Scientist: A loop glutamine sits amid the site on our target, a bacterial response regulator receiver, with a helical surface on one side and strands on the other. The binder is a nanobody, numbered sequentially rather than by an antibody scheme.

Target: MSLLSKIRTTLTTHKADLSGHPHDDFVDRRRRKRLNALAGSRVLIIDDSKTVCSMLGRMLRQNQYDVAVAYNGETGLRMIKEQLPELIFLDIVLPGINGFQVLRALRKSPMTKNIPVIMISGNAQATEKYYAERIGADDFMKKPFTRADVFHRMETFINNHRRLTRMAS

Starting nanobody: EVQLVESGGGLVQPGGSLRLSCAASGFSFRSYGMSWVRQAPGKGLEWVSYIYVFGDRTNYADSVKGRFTISRDNSKNTLYLQMNSLRAEDTASYYCARAAFSTGRPDVWGQGTLVTVSS

Colleague: That glutamine is the target's Gln83, hydrogen-bonded to the binder's backbone in CDR3. All structures and binding effects here are computed, not measured. Each trial is compared with the parent sequence, the best design so far.

Scientist: What does V53P/F54L do in CDR2?

Colleague: It gives a poorer predicted binder. In the parent, Val53 grazes the target's Lys81 through Leu84, and Phe54 rests on its Leu84 and Met111. The variant has no reliable pose. Proline may distort the loop, but neither mutation is isolated.

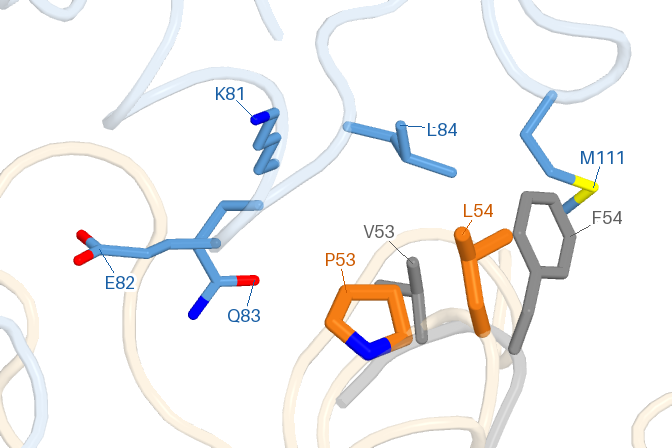
V53P/F54L near target Lys81 through Leu84 and Met111, with old side chains gray, new ones orange and target residues blue. The close-ups each come from a single predicted structure, whose polar contacts are dashed; the text goes by what most predictions agree on, which may be fewer bonds.

Scientist: And S28R/F101W?

Colleague: The pair is computed to be unfavorable. Ser28 in CDR1 only brushes the target's Arg42, whereas Phe101 in CDR3 nestles among its Arg42, Val43, Leu44, Asp66, Val67, Ala68, Gln83 and Pro85. No dependable pose remains. Tryptophan may be too bulky, or the new arginine may repel Arg42.

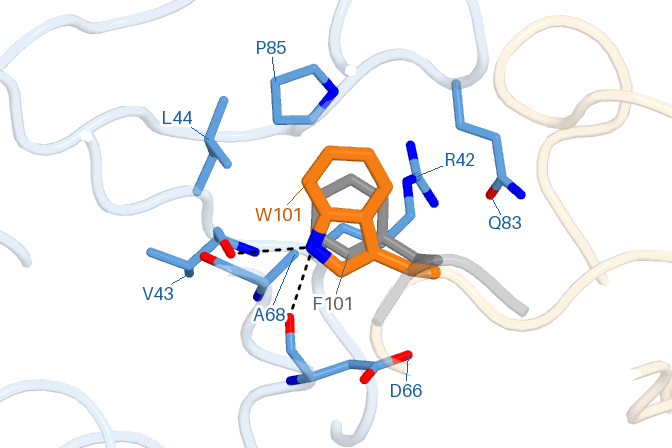
F101W with target Arg42, Val43, Leu44, Asp66, Ala68, Gln83 and Pro85.

Scientist: How about Y50W/T103E?

Colleague: That is expected to hurt. Tyr50 in CDR2 lies against the target's helical Leu3, Leu4 and Ile7, while Thr103 in CDR3 skims its Lys6. The variant's placement is uncertain, so crowding by tryptophan is only a guess.

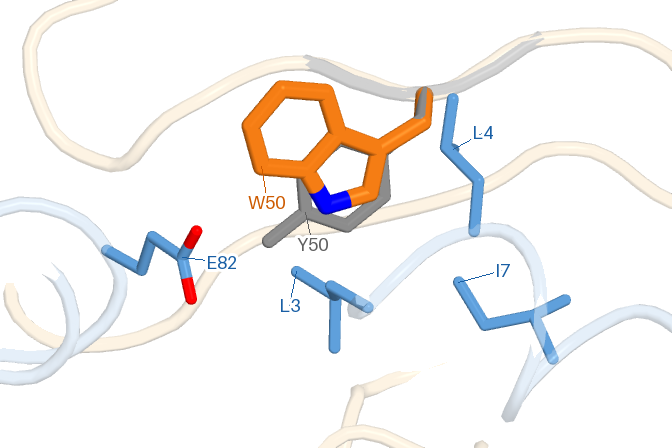
Y50W laid onto the parent's pose, beside target Leu3, Leu4, Ile7 and Glu82.

Scientist: What comes of A99I/A100G in CDR3?

Colleague: A far better predicted binder, which becomes the parent sequence. Ala99 hardly reaches the target's Gln83, but Ile99 packs against both Gln83 and Ile7 and gains a backbone hydrogen bond to Gln83. Gly100 keeps the bond Ala100 makes there, though Phe101 loses the target's Val67. Isoleucine plausibly fills a hydrophobic gap, but glycine may share the credit.

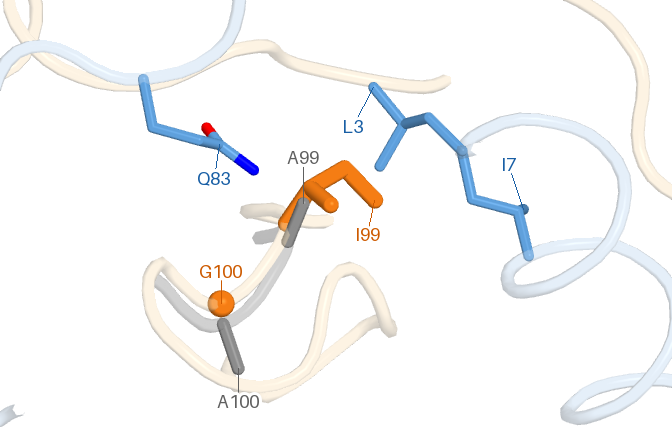
A99I/A100G with target Leu3, Ile7 and Gln83.

Scientist: What about S102I in the same loop?

Colleague: It is computed to be strongly unfavorable. Ser102 hydrogen-bonds to the target's Asp66, and with isoleucine no convincing pose emerges. The carboxylate probably needs that hydroxyl partner.

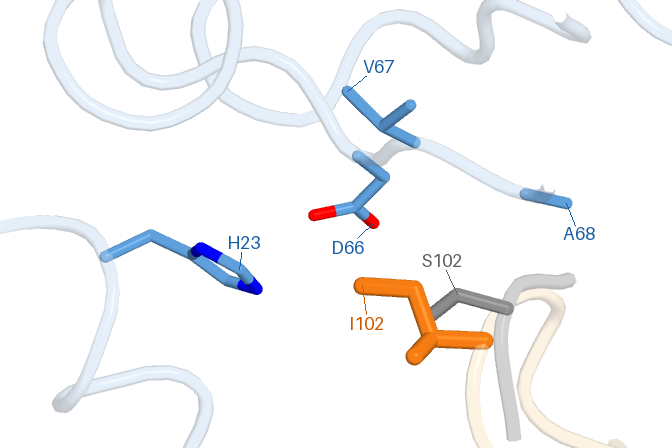
S102I near target His23, Asp66, Val67 and Ala68.

Scientist: And S31G in CDR1?

Colleague: It is expected to help, and it joins the parent sequence. Gly31 keeps the backbone hydrogen bond with the target's Leu84 but gives up serine's bond to Arg42, and the binder's Tyr32 also loses a hydrogen bond to Arg42. Meanwhile, Val53 settles against the target's Gln83. The contacts don't fully explain the gain; perhaps glycine allows a closer fit.

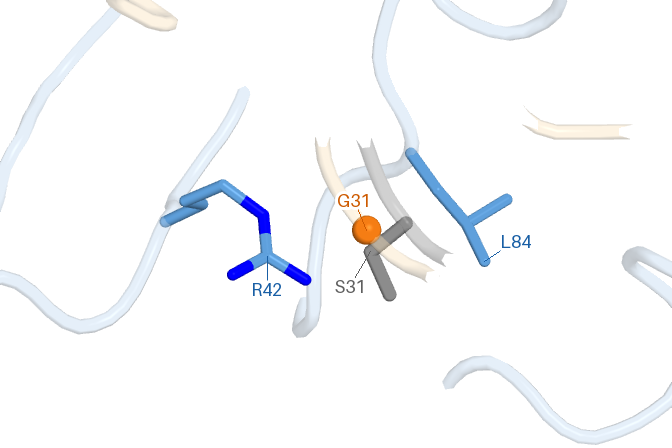
S31G beside target Arg42 and Leu84.

Scientist: How does I99E fare?

Colleague: It makes a much poorer predicted binder. Glu99 retains the backbone bond to the target's Gln83 but loses Ile7. The pose shifts, and framework Trp109 leaves the target's Leu11. A charge seems ill suited to this hydrophobic spot.

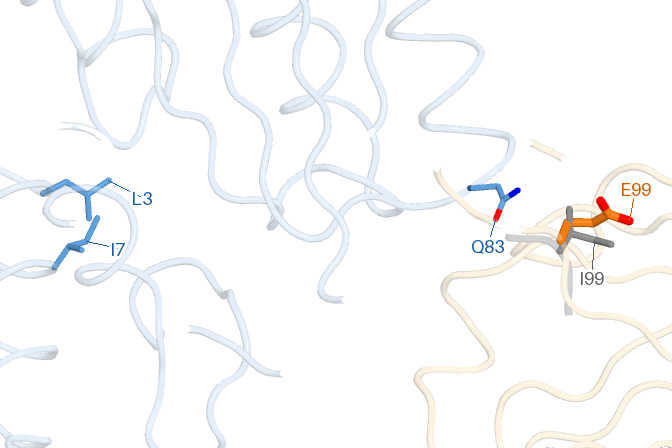
I99E with target Leu3, Ile7 and Gln83.

Scientist: What does Y52R do in CDR2?

Colleague: It is computed to be highly favorable and is carried forward. Tyr52 simply leans on the target's Glu82, whereas Arg52 forms a salt bridge with it and also packs against Lys81, despite their like charges. The binder's Tyr50 gains a hydrogen bond to Glu82, Val53 a backbone bond with Lys81, and Trp47 contact with Leu4, while Phe54 leaves Leu84. The charge pair may seat the whole loop better.

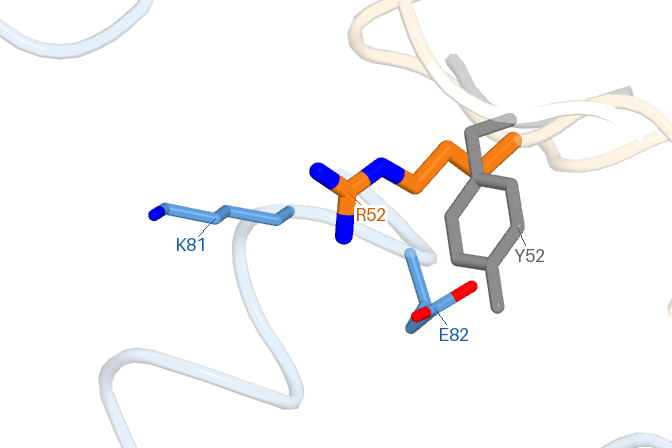
Y52R beside target Lys81 and Glu82.

Scientist: And G31E?

Colleague: That is expected to hurt badly. Glu31 keeps glycine's backbone bond with the target's Leu84, packs on it and forms a salt bridge with Arg42. Yet the binder's Gly100 loses its bond to Gln83. With glycine ahead of both serine and glutamate, a side chain here may get in the way.

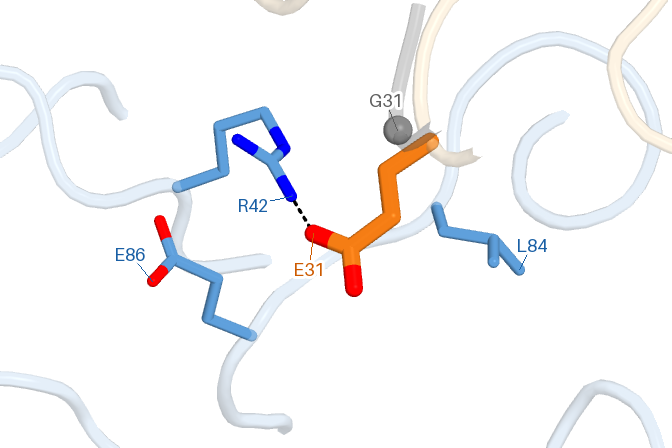
G31E near target Arg42, Leu84 and Glu86.

Scientist: What about Y32E next door?

Colleague: The result is a far poorer predicted binder. Like tyrosine, Glu32 lies against the target's Arg42, and it adds a salt bridge. However, three binder backbone bonds disappear: Gly33 to Gln83, and both Val53 and Phe54 to Lys81. The ring may help position these loops in a way the charge pair cannot.

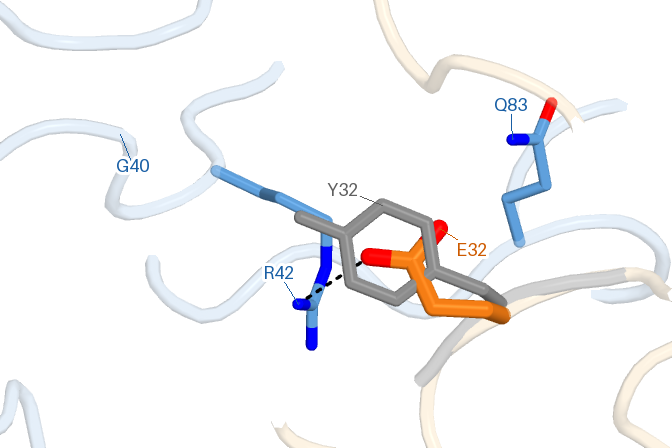
Y32E with target Gly40, Arg42 and Gln83.

Scientist: How does F101N turn out?

Colleague: It is computed to be very unfavorable. Phe101 fills the pocket around the target's Leu44, Ala68 and Pro85, and asparagine yields no trustworthy pose. A small polar amide probably cannot replace that broad hydrophobic face.

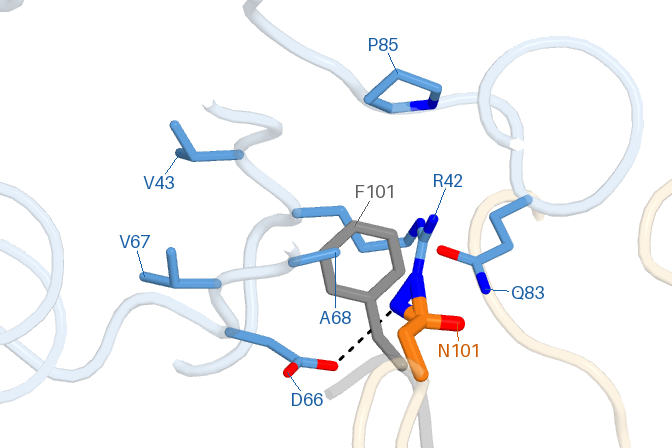
F101N among target Arg42, Val43, Asp66, Val67, Ala68, Gln83 and Pro85.

Scientist: And F54W/N59G in CDR2?

Colleague: Together they are expected to hurt. Trp54 preserves phenylalanine's contacts with the target's Lys81, Met111 and Thr112 and adds Ile80. Asn59 rests on the target's Leu4, while Gly59 makes no lasting contact. That loss could outweigh the extra packing, but the two effects can't be separated.

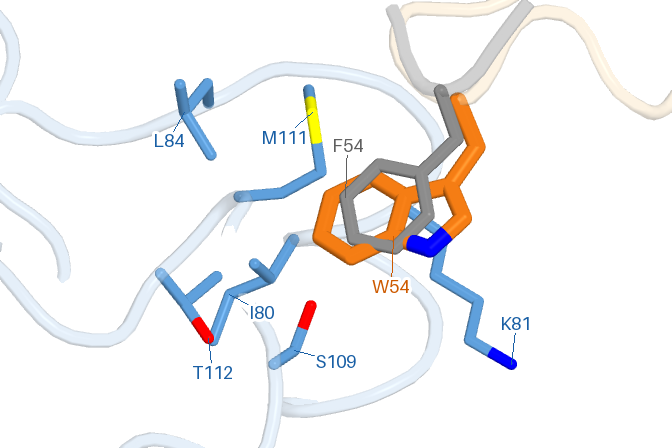
F54W near target Ile80, Lys81, Leu84, Ser109, Met111 and Thr112.

Scientist: What does S102I do on the present parent?

Colleague: It again gives a much poorer predicted binder. This time there is a pose, with Ile102 pressed against the target's Asp66 and the hydrogen bond gone. The binder's Phe101 also loses Leu44, and Phe54 its backbone bond with Lys81. This supports the idea that Asp66 needs a polar partner.

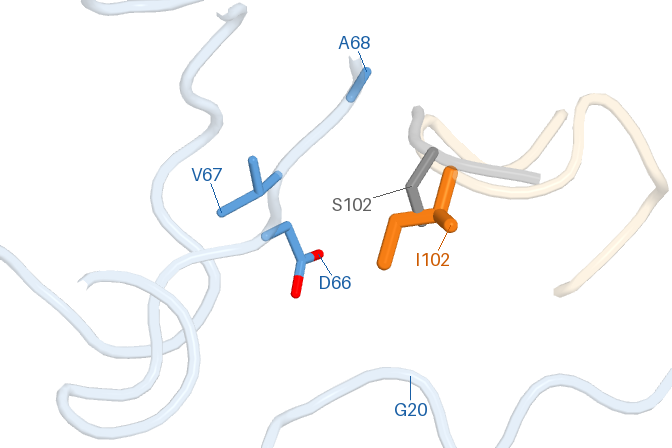
S102I near target Gly20, Asp66, Val67 and Ala68.

Scientist: How about F54D?

Colleague: It is computed to be unfavorable. Phenylalanine covers the target's Lys81, Met111 and Thr112, but aspartate merely grazes Met111 and lacks the backbone bond to Lys81. The binder's Val53 loses its backbone bonds with Lys81 and Glu82. New contacts, from Val53 to Met111 and framework Tyr95 to Leu18, apparently don't compensate for the ring.

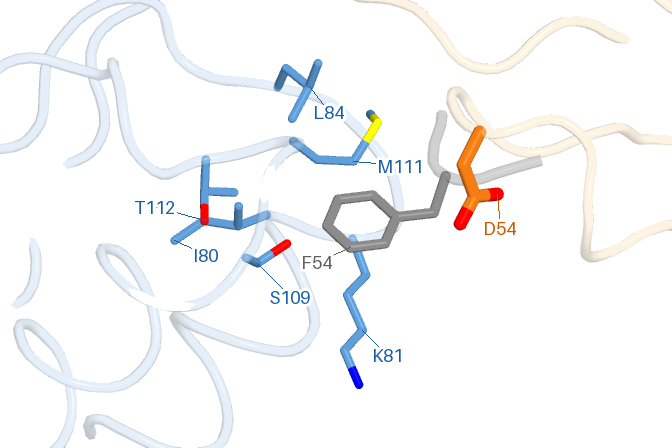
F54D near target Ile80, Lys81, Leu84, Ser109, Met111 and Thr112.

Scientist: And R105D in CDR3?

Colleague: That is expected to hurt. Arg105 lies along the target's Lys6 and hydrogen-bonds to its backbone and to Thr10. Asp105 holds only Thr10. The binder's Thr103 picks up a bond to Lys6, but Leu45 loses the target's Leu11, and Pro106 loses Ile7. Aspartate may be too short to span this stretch of helix.

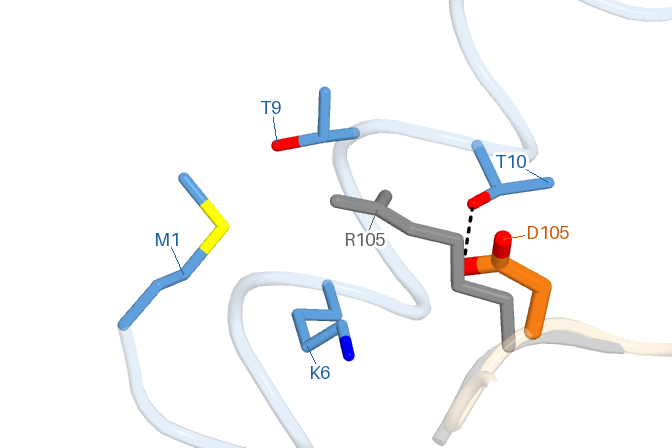
R105D with target Met1, Lys6, Thr9 and Thr10.

Scientist: Which design comes out best overall?

Colleague: The one carrying S31G/Y52R/A99I/A100G. It is a far better predicted binder than the start, with a confidently modelled interface.

Its sequence: EVQLVESGGGLVQPGGSLRLSCAASGFSFRGYGMSWVRQAPGKGLEWVSYIRVFGDRTNYADSVKGRFTISRDNSKNTLYLQMNSLRAEDTASYYCARIGFSTGRPDVWGQGTLVTVSS

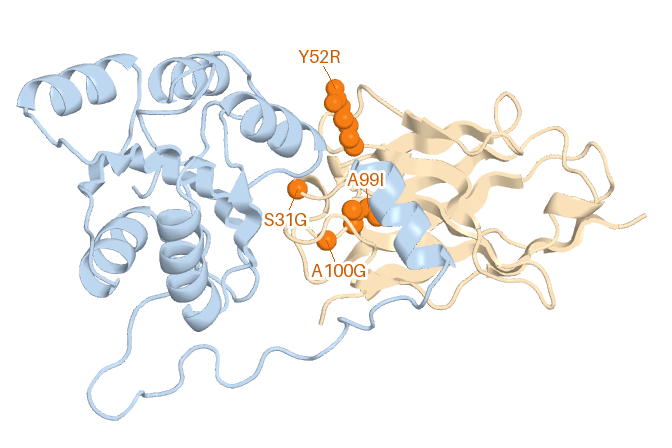
The whole final complex, with the target pale blue, the binder pale orange and side chains that differ from the start as orange spheres.

Scientist: So what does this target want from a binder?

Colleague: The predictions favor hydrophobic cover for its helix from Leu3 to Leu11, supplied by the binder's Ile99 along with Trp47, Tyr50 and Trp109. They favor phenylalanine at binder position 101 in the pocket and at 54 against the target's Met111, with tyrosine at 32 against its Arg42. Among polar partners, they favor Arg52 for the target's Glu82, Ser102 for its Asp66 and the long Arg105 for its Lys6 and Thr10.

Glycine suits position 31, and Gly100 works alongside Ile99. The backbone hydrogen bonds to the target's Lys81 through Leu84 appear worth preserving, since even a new salt bridge to Arg42 doesn't offset their loss. The predictions argue against the acidic replacements at 31, 32, 54, 99 and 105, a small polar residue at 101, and a hydrophobic one at 102.